The target was the DUF4382 domain-containing protein from Acidobacteriota, and the chain shown may be one domain of it.

Target sequence: MIHTFSKRQSAALLLIPMLALAGCKRKETVKVEQTDEEGPRLASTVHTGDPKSDTQLVNGFYAIEQNAWRWTAQRFSVVLRPPAGGAQRGATLNLQLTVPDATIAKLKTIALTATIGGVMLPPETYTQPGQYTYTRDVAPNLLTSEAVRIDFQTDKSLPPGTADARELGVIVAAVGLDAK

Starting binder, the first parent sequence: QPLDYTEEELREFEEFMEQFMRENPPALLKQGGSGKSVEIFLKFLREKLRQGEISLEKARLYLRMYLRFYVPQ

Predicted complex (target, then binder):
Amino acid sequence: MIHTFSKRQSAALLLIPMLALAGCKRKETVKVEQTDEEGPRLASTVHTGDPKSDTQLVNGFYAIEQNAWRWTAQRFSVVLRPPAGGAQRGATLNLQLTVPDATIAKLKTIALTATIGGVMLPPETYTQPGQYTYTRDVAPNLLTSEAVRIDFQTDKSLPPGTADARELGVIVAAVGLDAK
Amino acid sequence: QPLDYTEEELREFEEFMEQFMRENPPALLKQGGSGKSVEIFLKFLREKLRQGEISLEKARLYLRMYLRFYVPQ
């Protein structure tokens, strides 16, 4: 019976024995409600320039650049919380990416594919440098878990070389599941 | 190469997971599917953080490792 209040409180116990000995043990029906005060949760959208994004960027993301974005490898993955209502109405997957000039100069085209729960979403092919959003509908039955893994891949990558030792896919600023 | 974990980080994580599984038997985790297991692991992390048994840095590392290794592809 050690409480967090340890300042010689044993003497206080002795001083109130008559009231406590009146014997009414209040039944504390305190249920440990695991649903309250759960603390941090997984986000439905991750901004790759945020250092906290490391937790949900589970594969294929390189270090933060310019406090704003990350390069990826050819294969990269995230874990997201579905938005409210996702299991009923579905959600929209949005990946904010950049295809830089060097990528198109070397590769000519680059195609991006996302897979969720074994279901491949339609690919997108980029033939020009630029900033893009990869946007796809995600069916409700893929969003019934409280954490959903999304696997991306490109069909090509910039290989490791002297100027950059990394295998490079695309540049990503954000990735998320948005409510419909 | 994307982030690798040191042998010590992997060993510490395995010890942490052994404790997690003792307190949260796998049969109970499977009742709710993978999403339920993530919520249970988050609650466990939060409790260990509150008790001072792990640092915030370790809690983030262990969550990332859990999401990497225990959330199905």

Everything said here about structure and binding came from computer predictions; nothing was measured.

The first step put lysine in place of Leu67, in the binder's fourth helix. The variant was far less likely to bind, by the model, so the parent sequence was kept. Leu67 had rested against Thr55 and Val79 of the target. With lysine there, the model could not settle on a placement for the binder. A likely reason is that a charged side chain was a poor match for a greasy contact.

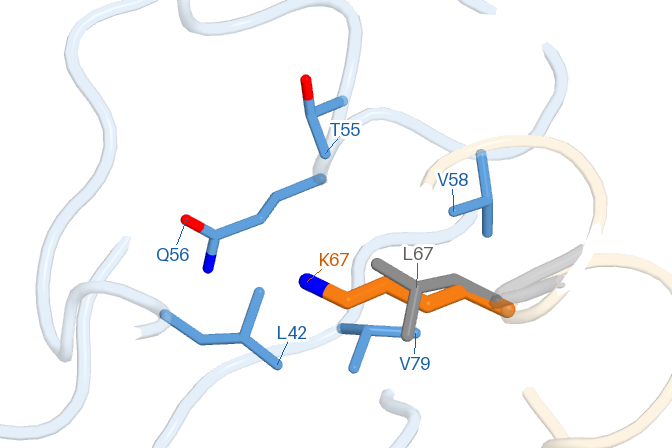
Lysine in place of Leu67 on the binder, with the old side chain in gray, the new one in orange and target residues Leu42, Thr55, Gln56, Val58 and Val79 in blue. Each close-up shows one of several predicted models, with close polar atoms joined by dashes; only those that persist from model to model count as bonds in the text.

The next step placed isoleucine in place of Arg46, in the binder's third helix. This substitution was predicted to weaken binding greatly, and the parent sequence stayed as it was. Arg46 had made only slight contact with Gly39 and Pro40 of the target, and the variant gave no trustworthy pose. So light a contact does not explain so large a loss, and the cause was left open.

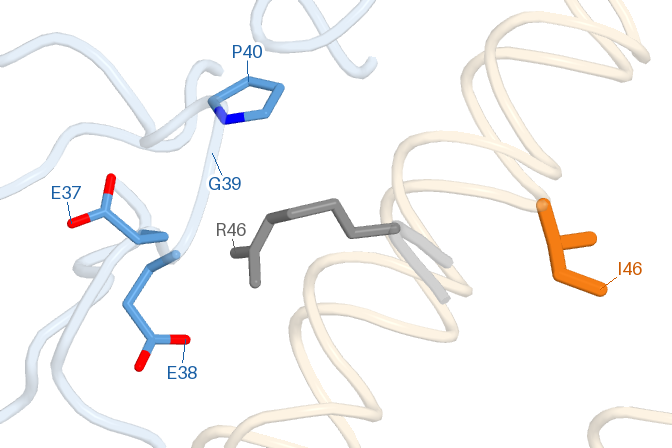
Isoleucine in place of Arg46 on the binder, laid onto the earlier pose, near target residues Glu37, Glu38, Gly39 and Pro40.

Step three set glutamine in place of Leu42, also in the third helix. The change was predicted to strengthen binding, and it was carried into the parent sequence. The old leucine had only grazed Pro40 and Leu42 of the target. The side chain of Gln42 formed a hydrogen bond to the backbone of the target's Pro40, something a leucine side chain cannot do, and that may be part of the gain. The pose also shifted, however. Binder residues Pro2, Arg68 and Gln73 picked up contacts with the target's Tyr62, Asn59 and Asp151, while the binder's Glu39 no longer pressed against the target's Glu146.

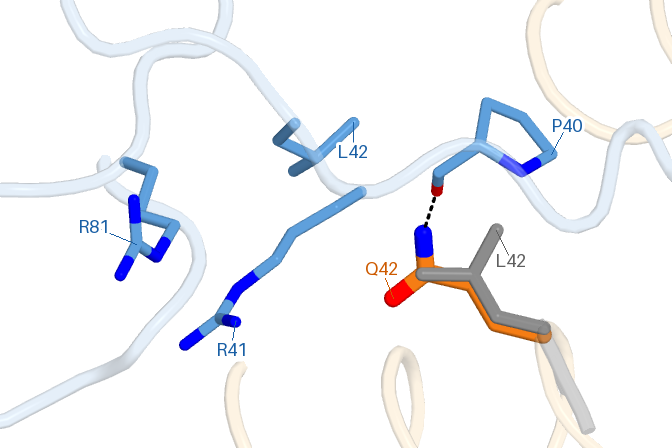
Glutamine in place of Leu42 on the binder, with target residues Pro40, Arg41, Leu42 and Arg81.

The fourth step came back to position 67, with arginine in place of Leu67. By the model, this version was far less likely to bind, and it was dropped. In the new parent sequence Leu67 touched more of the target than before: Leu42, Thr55, Gln56, Val58 and Val79. Arginine left the model without a dependable pose. As with lysine, a positive charge among mostly greasy neighbors is the probable problem.

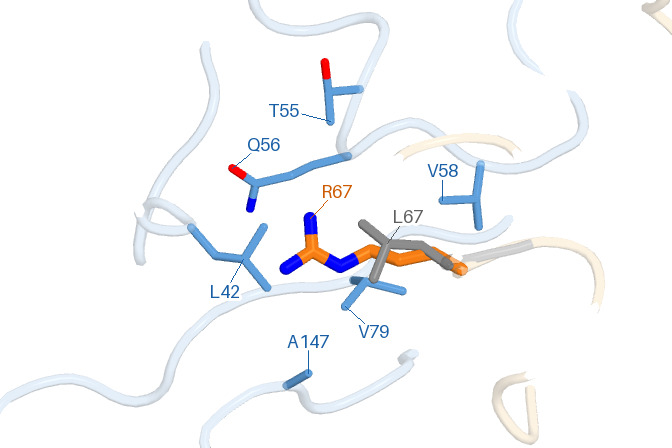
Arginine in place of Leu67 on the binder, laid onto the earlier pose, with target residues Leu42, Thr55, Gln56, Val58, Val79 and Ala147.

Step five tried asparagine in place of Leu67. Binding was predicted to weaken by a large margin, and the parent sequence did not change. The contacts at stake were the same five, and once more no convincing pose came out. Asparagine carries no charge, so charge alone could not account for the losses at this position; its polarity probably suited the site badly too.

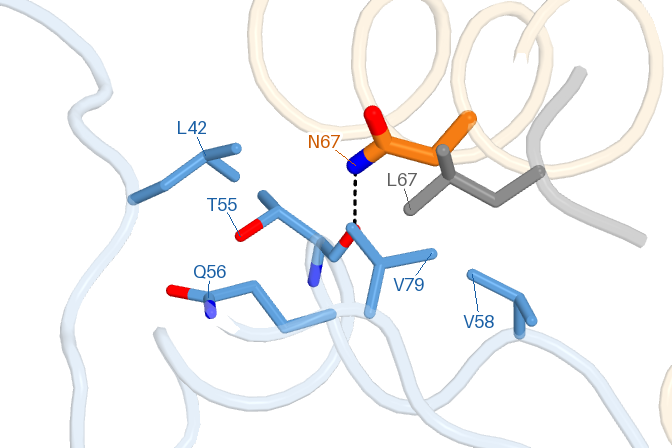
Asparagine in place of Leu67 on the binder, with target residues Leu42, Thr55, Gln56, Val58 and Val79.

In step six, glutamate stood in place of Arg64, one turn earlier in the fourth helix. The model rated this variant far less likely to bind, and the parent sequence was retained. Arg64 had lain against Asp54 and Thr55 of the target, and its side chain had hydrogen-bonded to the backbone of Asp54 and Leu57. The glutamate version had no reliable pose. It brought a negative charge toward the target's Asp54, which is also negative, and repulsion there is a reasonable inference.

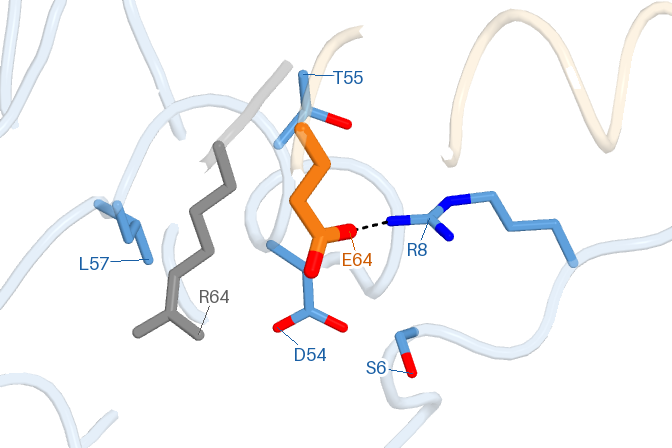
Glutamate in place of Arg64 on the binder, with target residues Ser6, Arg8, Asp54, Thr55 and Leu57.

Step seven put arginine in place of Glu39, in the third helix. This variant was more likely to bind, by the model, and became the parent sequence. Glu39 had sat close to the target's Glu146, negative beside negative. Arg39 formed a salt bridge with that same Glu146, and swapping repulsion for attraction probably helped. The gain came even though the pose moved and the binder's Pro2 lost its contact with the target's Tyr62.

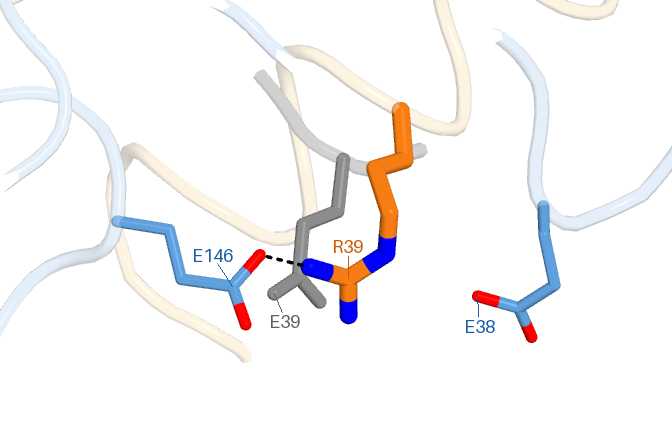
Arginine in place of Glu39 on the binder, with target residues Glu38 and Glu146.

Step eight carried two substitutions in the fourth helix: isoleucine in place of Leu67 and lysine in place of Arg68. Together they were predicted to weaken binding greatly, and neither was kept. Leu67 had been packed against the target's Leu42, Thr55, Gln56 and Val79. Arg68 had touched Val58 and Asn59, with its backbone hydrogen-bonded to Arg149. The model found no firm pose for the pair, and because they were made together, the loss could not be assigned to either one.

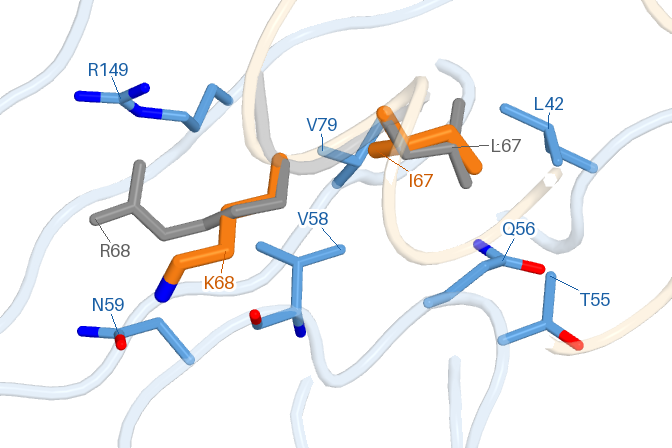
Isoleucine in place of Leu67 and lysine in place of Arg68 on the binder, laid onto the earlier pose, with target residues Leu42, Thr55, Gln56, Val58, Asn59, Val79 and Arg149.

Step nine was also a pair: asparagine in place of Leu3, in the loop near the binder's start, and asparagine in place of Arg68. The double variant was predicted to strengthen binding, and both substitutions entered the parent sequence. Position 3 had no steady contact with the target before or after. Asn68 stayed against the target's Val58 and kept the backbone hydrogen bond to Arg149, then added a side-chain hydrogen bond to that residue. Removing a positive charge from beside the target's own arginine may have helped. The pose shifted as well, and the binder's Pro2 settled against Gly60, Phe61 and Tyr62, so the shares of the two substitutions remained unknown.

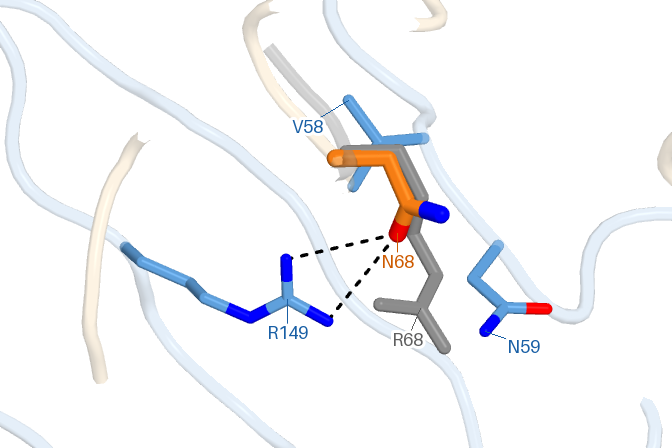
Asparagine in place of Arg68 on the binder, with target residues Val58, Asn59 and Arg149.

Step ten placed glycine in place of Val38, in the third helix. By the model, the variant was less likely to bind, and the parent sequence held. Val38 had only brushed the target's Leu42 and Ala147, and Gly38 had no steady contact. The wider change was larger: the pose shifted, and hydrogen bonds to the target from the binder's Ser34, Gly35 and Gln42 disappeared. Glycine has no side chain to fill the space valine had occupied, which may have loosened this stretch.

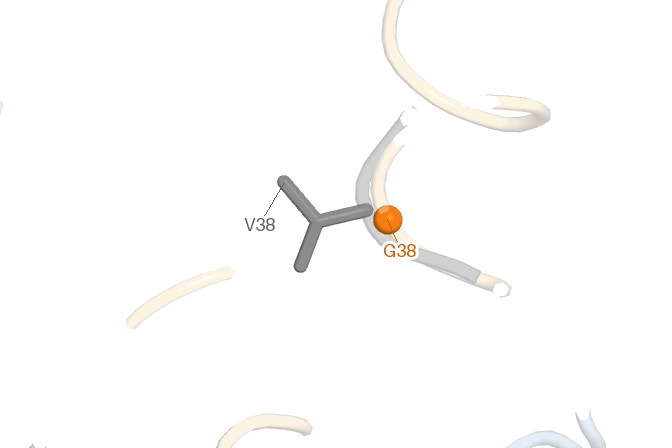
Glycine in place of Val38, with the old binder laid onto the new pose and no target residue close enough to be drawn.

Step eleven set glutamine in place of Lys58, in the fourth helix. Predicted binding was about level with the parent sequence, which stayed in use. Neither side chain had a steady contact with the target, which fits the flat result, although the pose did shift.

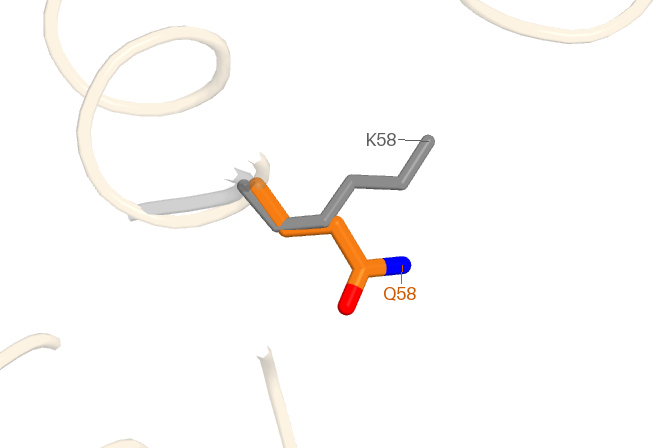
Glutamine in place of Lys58 on the binder, with no target residue close enough to be drawn.

Step twelve exchanged the binder's first residue, with asparagine in place of Gln1. The model saw practically no difference in binding, and the parent sequence was left alone. Gln1 had lightly touched several target residues, among them Asn59, Tyr62 and Glu167. Asn1 made a backbone hydrogen bond to Glu167, but that brought no predicted benefit.

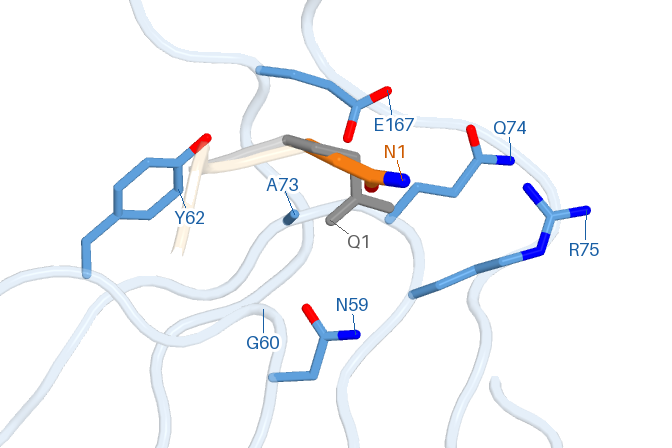
Asparagine in place of Gln1 on the binder, with target residues Asn59, Gly60, Tyr62, Ala73, Gln74, Arg75 and Glu167.

Step thirteen had valine in place of Leu67. It was predicted to weaken binding by a wide margin, and the parent sequence remained. Leucine had been in contact with the target's Leu42, Thr55, Gln56 and Val79; with valine, no credible pose emerged. Valine is greasy too, but smaller, so the site seemed to need leucine's bulk as well as its character.

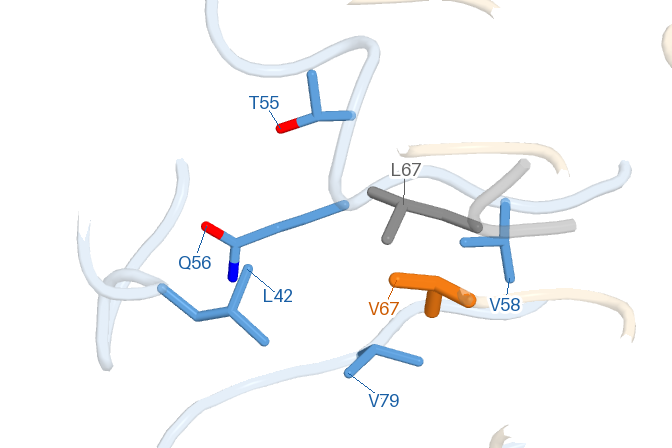
Valine in place of Leu67 on the binder, with target residues Leu42, Thr55, Gln56, Val58 and Val79.

Step fourteen put glutamine in place of Pro72, in the loop after the fourth helix. The variant was about as likely to bind as the parent sequence, by the model, and was not adopted. Both residues only grazed the target's Arg149. The pose shifted and the binder's Ser34 lost its hydrogen bond to the target's Ser145, with little apparent cost.

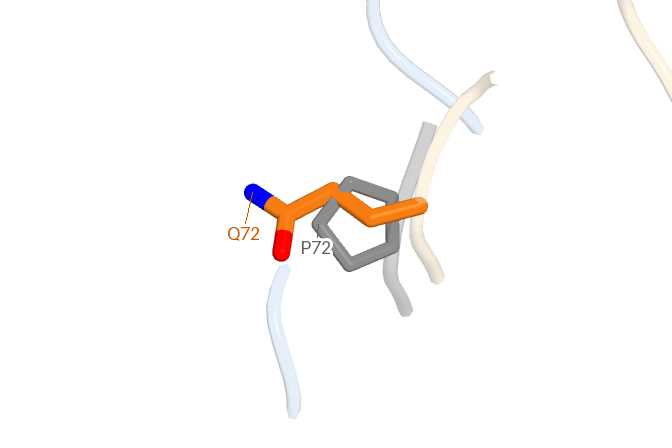
Glutamine in place of Pro72 on the binder, with no target residue close enough to be drawn.

Step fifteen combined glutamine in place of Lys58 with phenylalanine in place of Leu63, both in the fourth helix. The pair was far less likely to bind, by the model, and the parent sequence stood. Lys58 had no steady target contact, whereas Leu63 had rested on the target's Thr55. No sound pose was found. Glutamine at 58 had been neutral alone, so suspicion fell on the larger, aromatic phenylalanine, or on the combination.

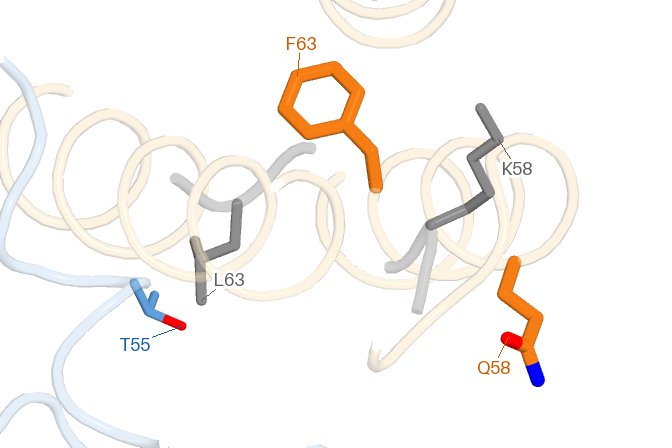
Glutamine in place of Lys58 and phenylalanine in place of Leu63 on the binder, laid onto the earlier pose, with target residue Thr55.

Step sixteen paired lysine in place of Leu10, in the first helix, with phenylalanine in place of Leu63. Binding was predicted to weaken, though less severely than in the step before. Neither residue at position 10 steadily touched the target. Phe63 left Thr55 and lay against the target's Pro40 and Leu42. The binder's Val38 gained contact with Ala147, but Ser34 and Val71 lost theirs with Ser145 and Val79. The bulkier ring may have pushed the helix out of place, but Lys10 was never tested alone. The parent sequence was kept.

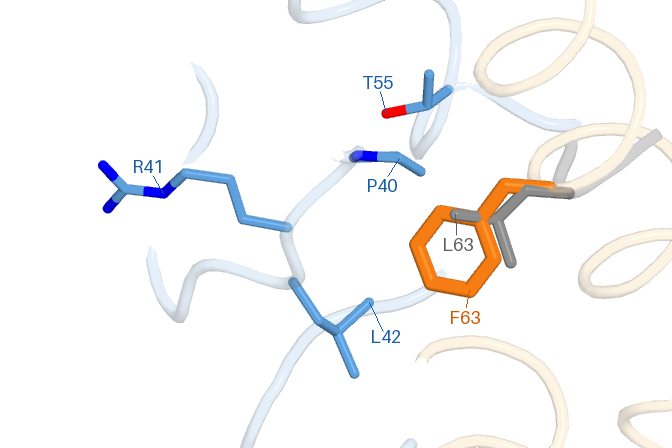
Phenylalanine in place of Leu63 on the binder, with target residues Pro40, Arg41, Leu42 and Thr55.

Step seventeen placed histidine in place of both Arg64 and Leu67. The double variant was predicted to weaken binding greatly, and the parent sequence was unchanged. It gave up Arg64's side-chain hydrogen bonds to the backbone of the target's Asp54 and Leu57, along with Leu67's greasy contacts, and no steady pose replaced them. Which histidine did more harm could not be told.

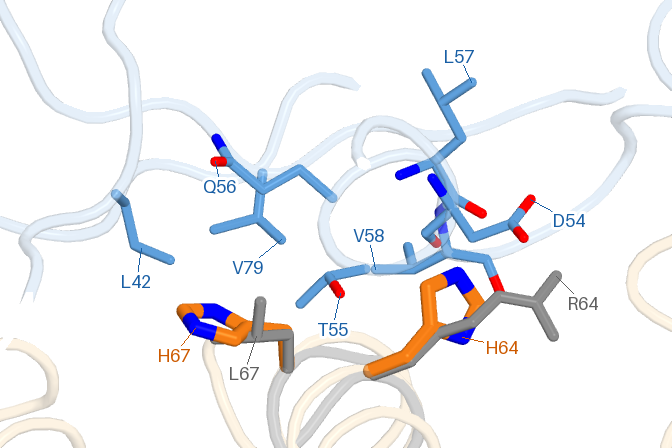
Histidine in place of Arg64 and of Leu67 on the binder, laid onto the earlier pose, with target residues Leu42, Asp54, Thr55, Gln56, Leu57, Val58 and Val79.

That was the last step. The best design overall was the parent sequence from step nine, carrying Asn3, Arg39, Gln42 and Asn68. By the model, it was far more likely to bind than the starting binder.

Best design: QPNDYTEEELREFEEFMEQFMRENPPALLKQGGSGKSVRIFQKFLREKLRQGEISLEKARLYLRMYLNFYVPQ

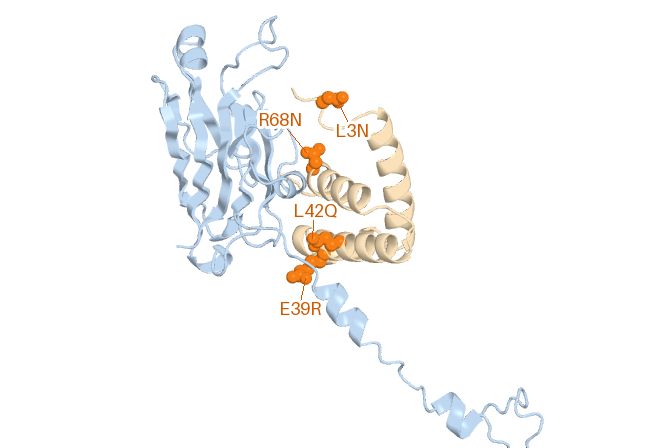
The whole final complex, with the target in pale blue, the binder in pale orange and the side chains that differ from the start as orange spheres.

So what did this target want from a binder? The predictions favored a fourth helix with leucine at 67, set against the target's Leu42, Thr55, Gln56 and Val79. Lysine, arginine, asparagine and valine each failed there alone; isoleucine and histidine failed only in company, so the case against them was weaker. Next to it, the predictions favored arginine at 64, reaching the backbone of the target's Asp54 and Leu57, and they spoke clearly against an acid there. Leucine looked better than phenylalanine at 63, although phenylalanine was always tested with a partner.

At 68, asparagine suited the neighborhood of the target's Val58 and Arg149, with the caution that it arrived together with Asn3. On the third helix, the predictions favored a positive side chain at 39 to meet the target's Glu146, a polar one at 42 able to hydrogen-bond to the backbone of Pro40, and valine rather than glycine at 38. Arg46 was also best left alone, for reasons the contacts did not show.

Positions 1, 58 and 72 tolerated the single substitutions tried, so they offered freedom but no predicted gain. The general advice the predictions favored was to keep leucine's greasy bulk where the fourth helix met the target, to match charges with their opposites at the edges, and to avoid placing a charge or a poorly sized side chain at the center.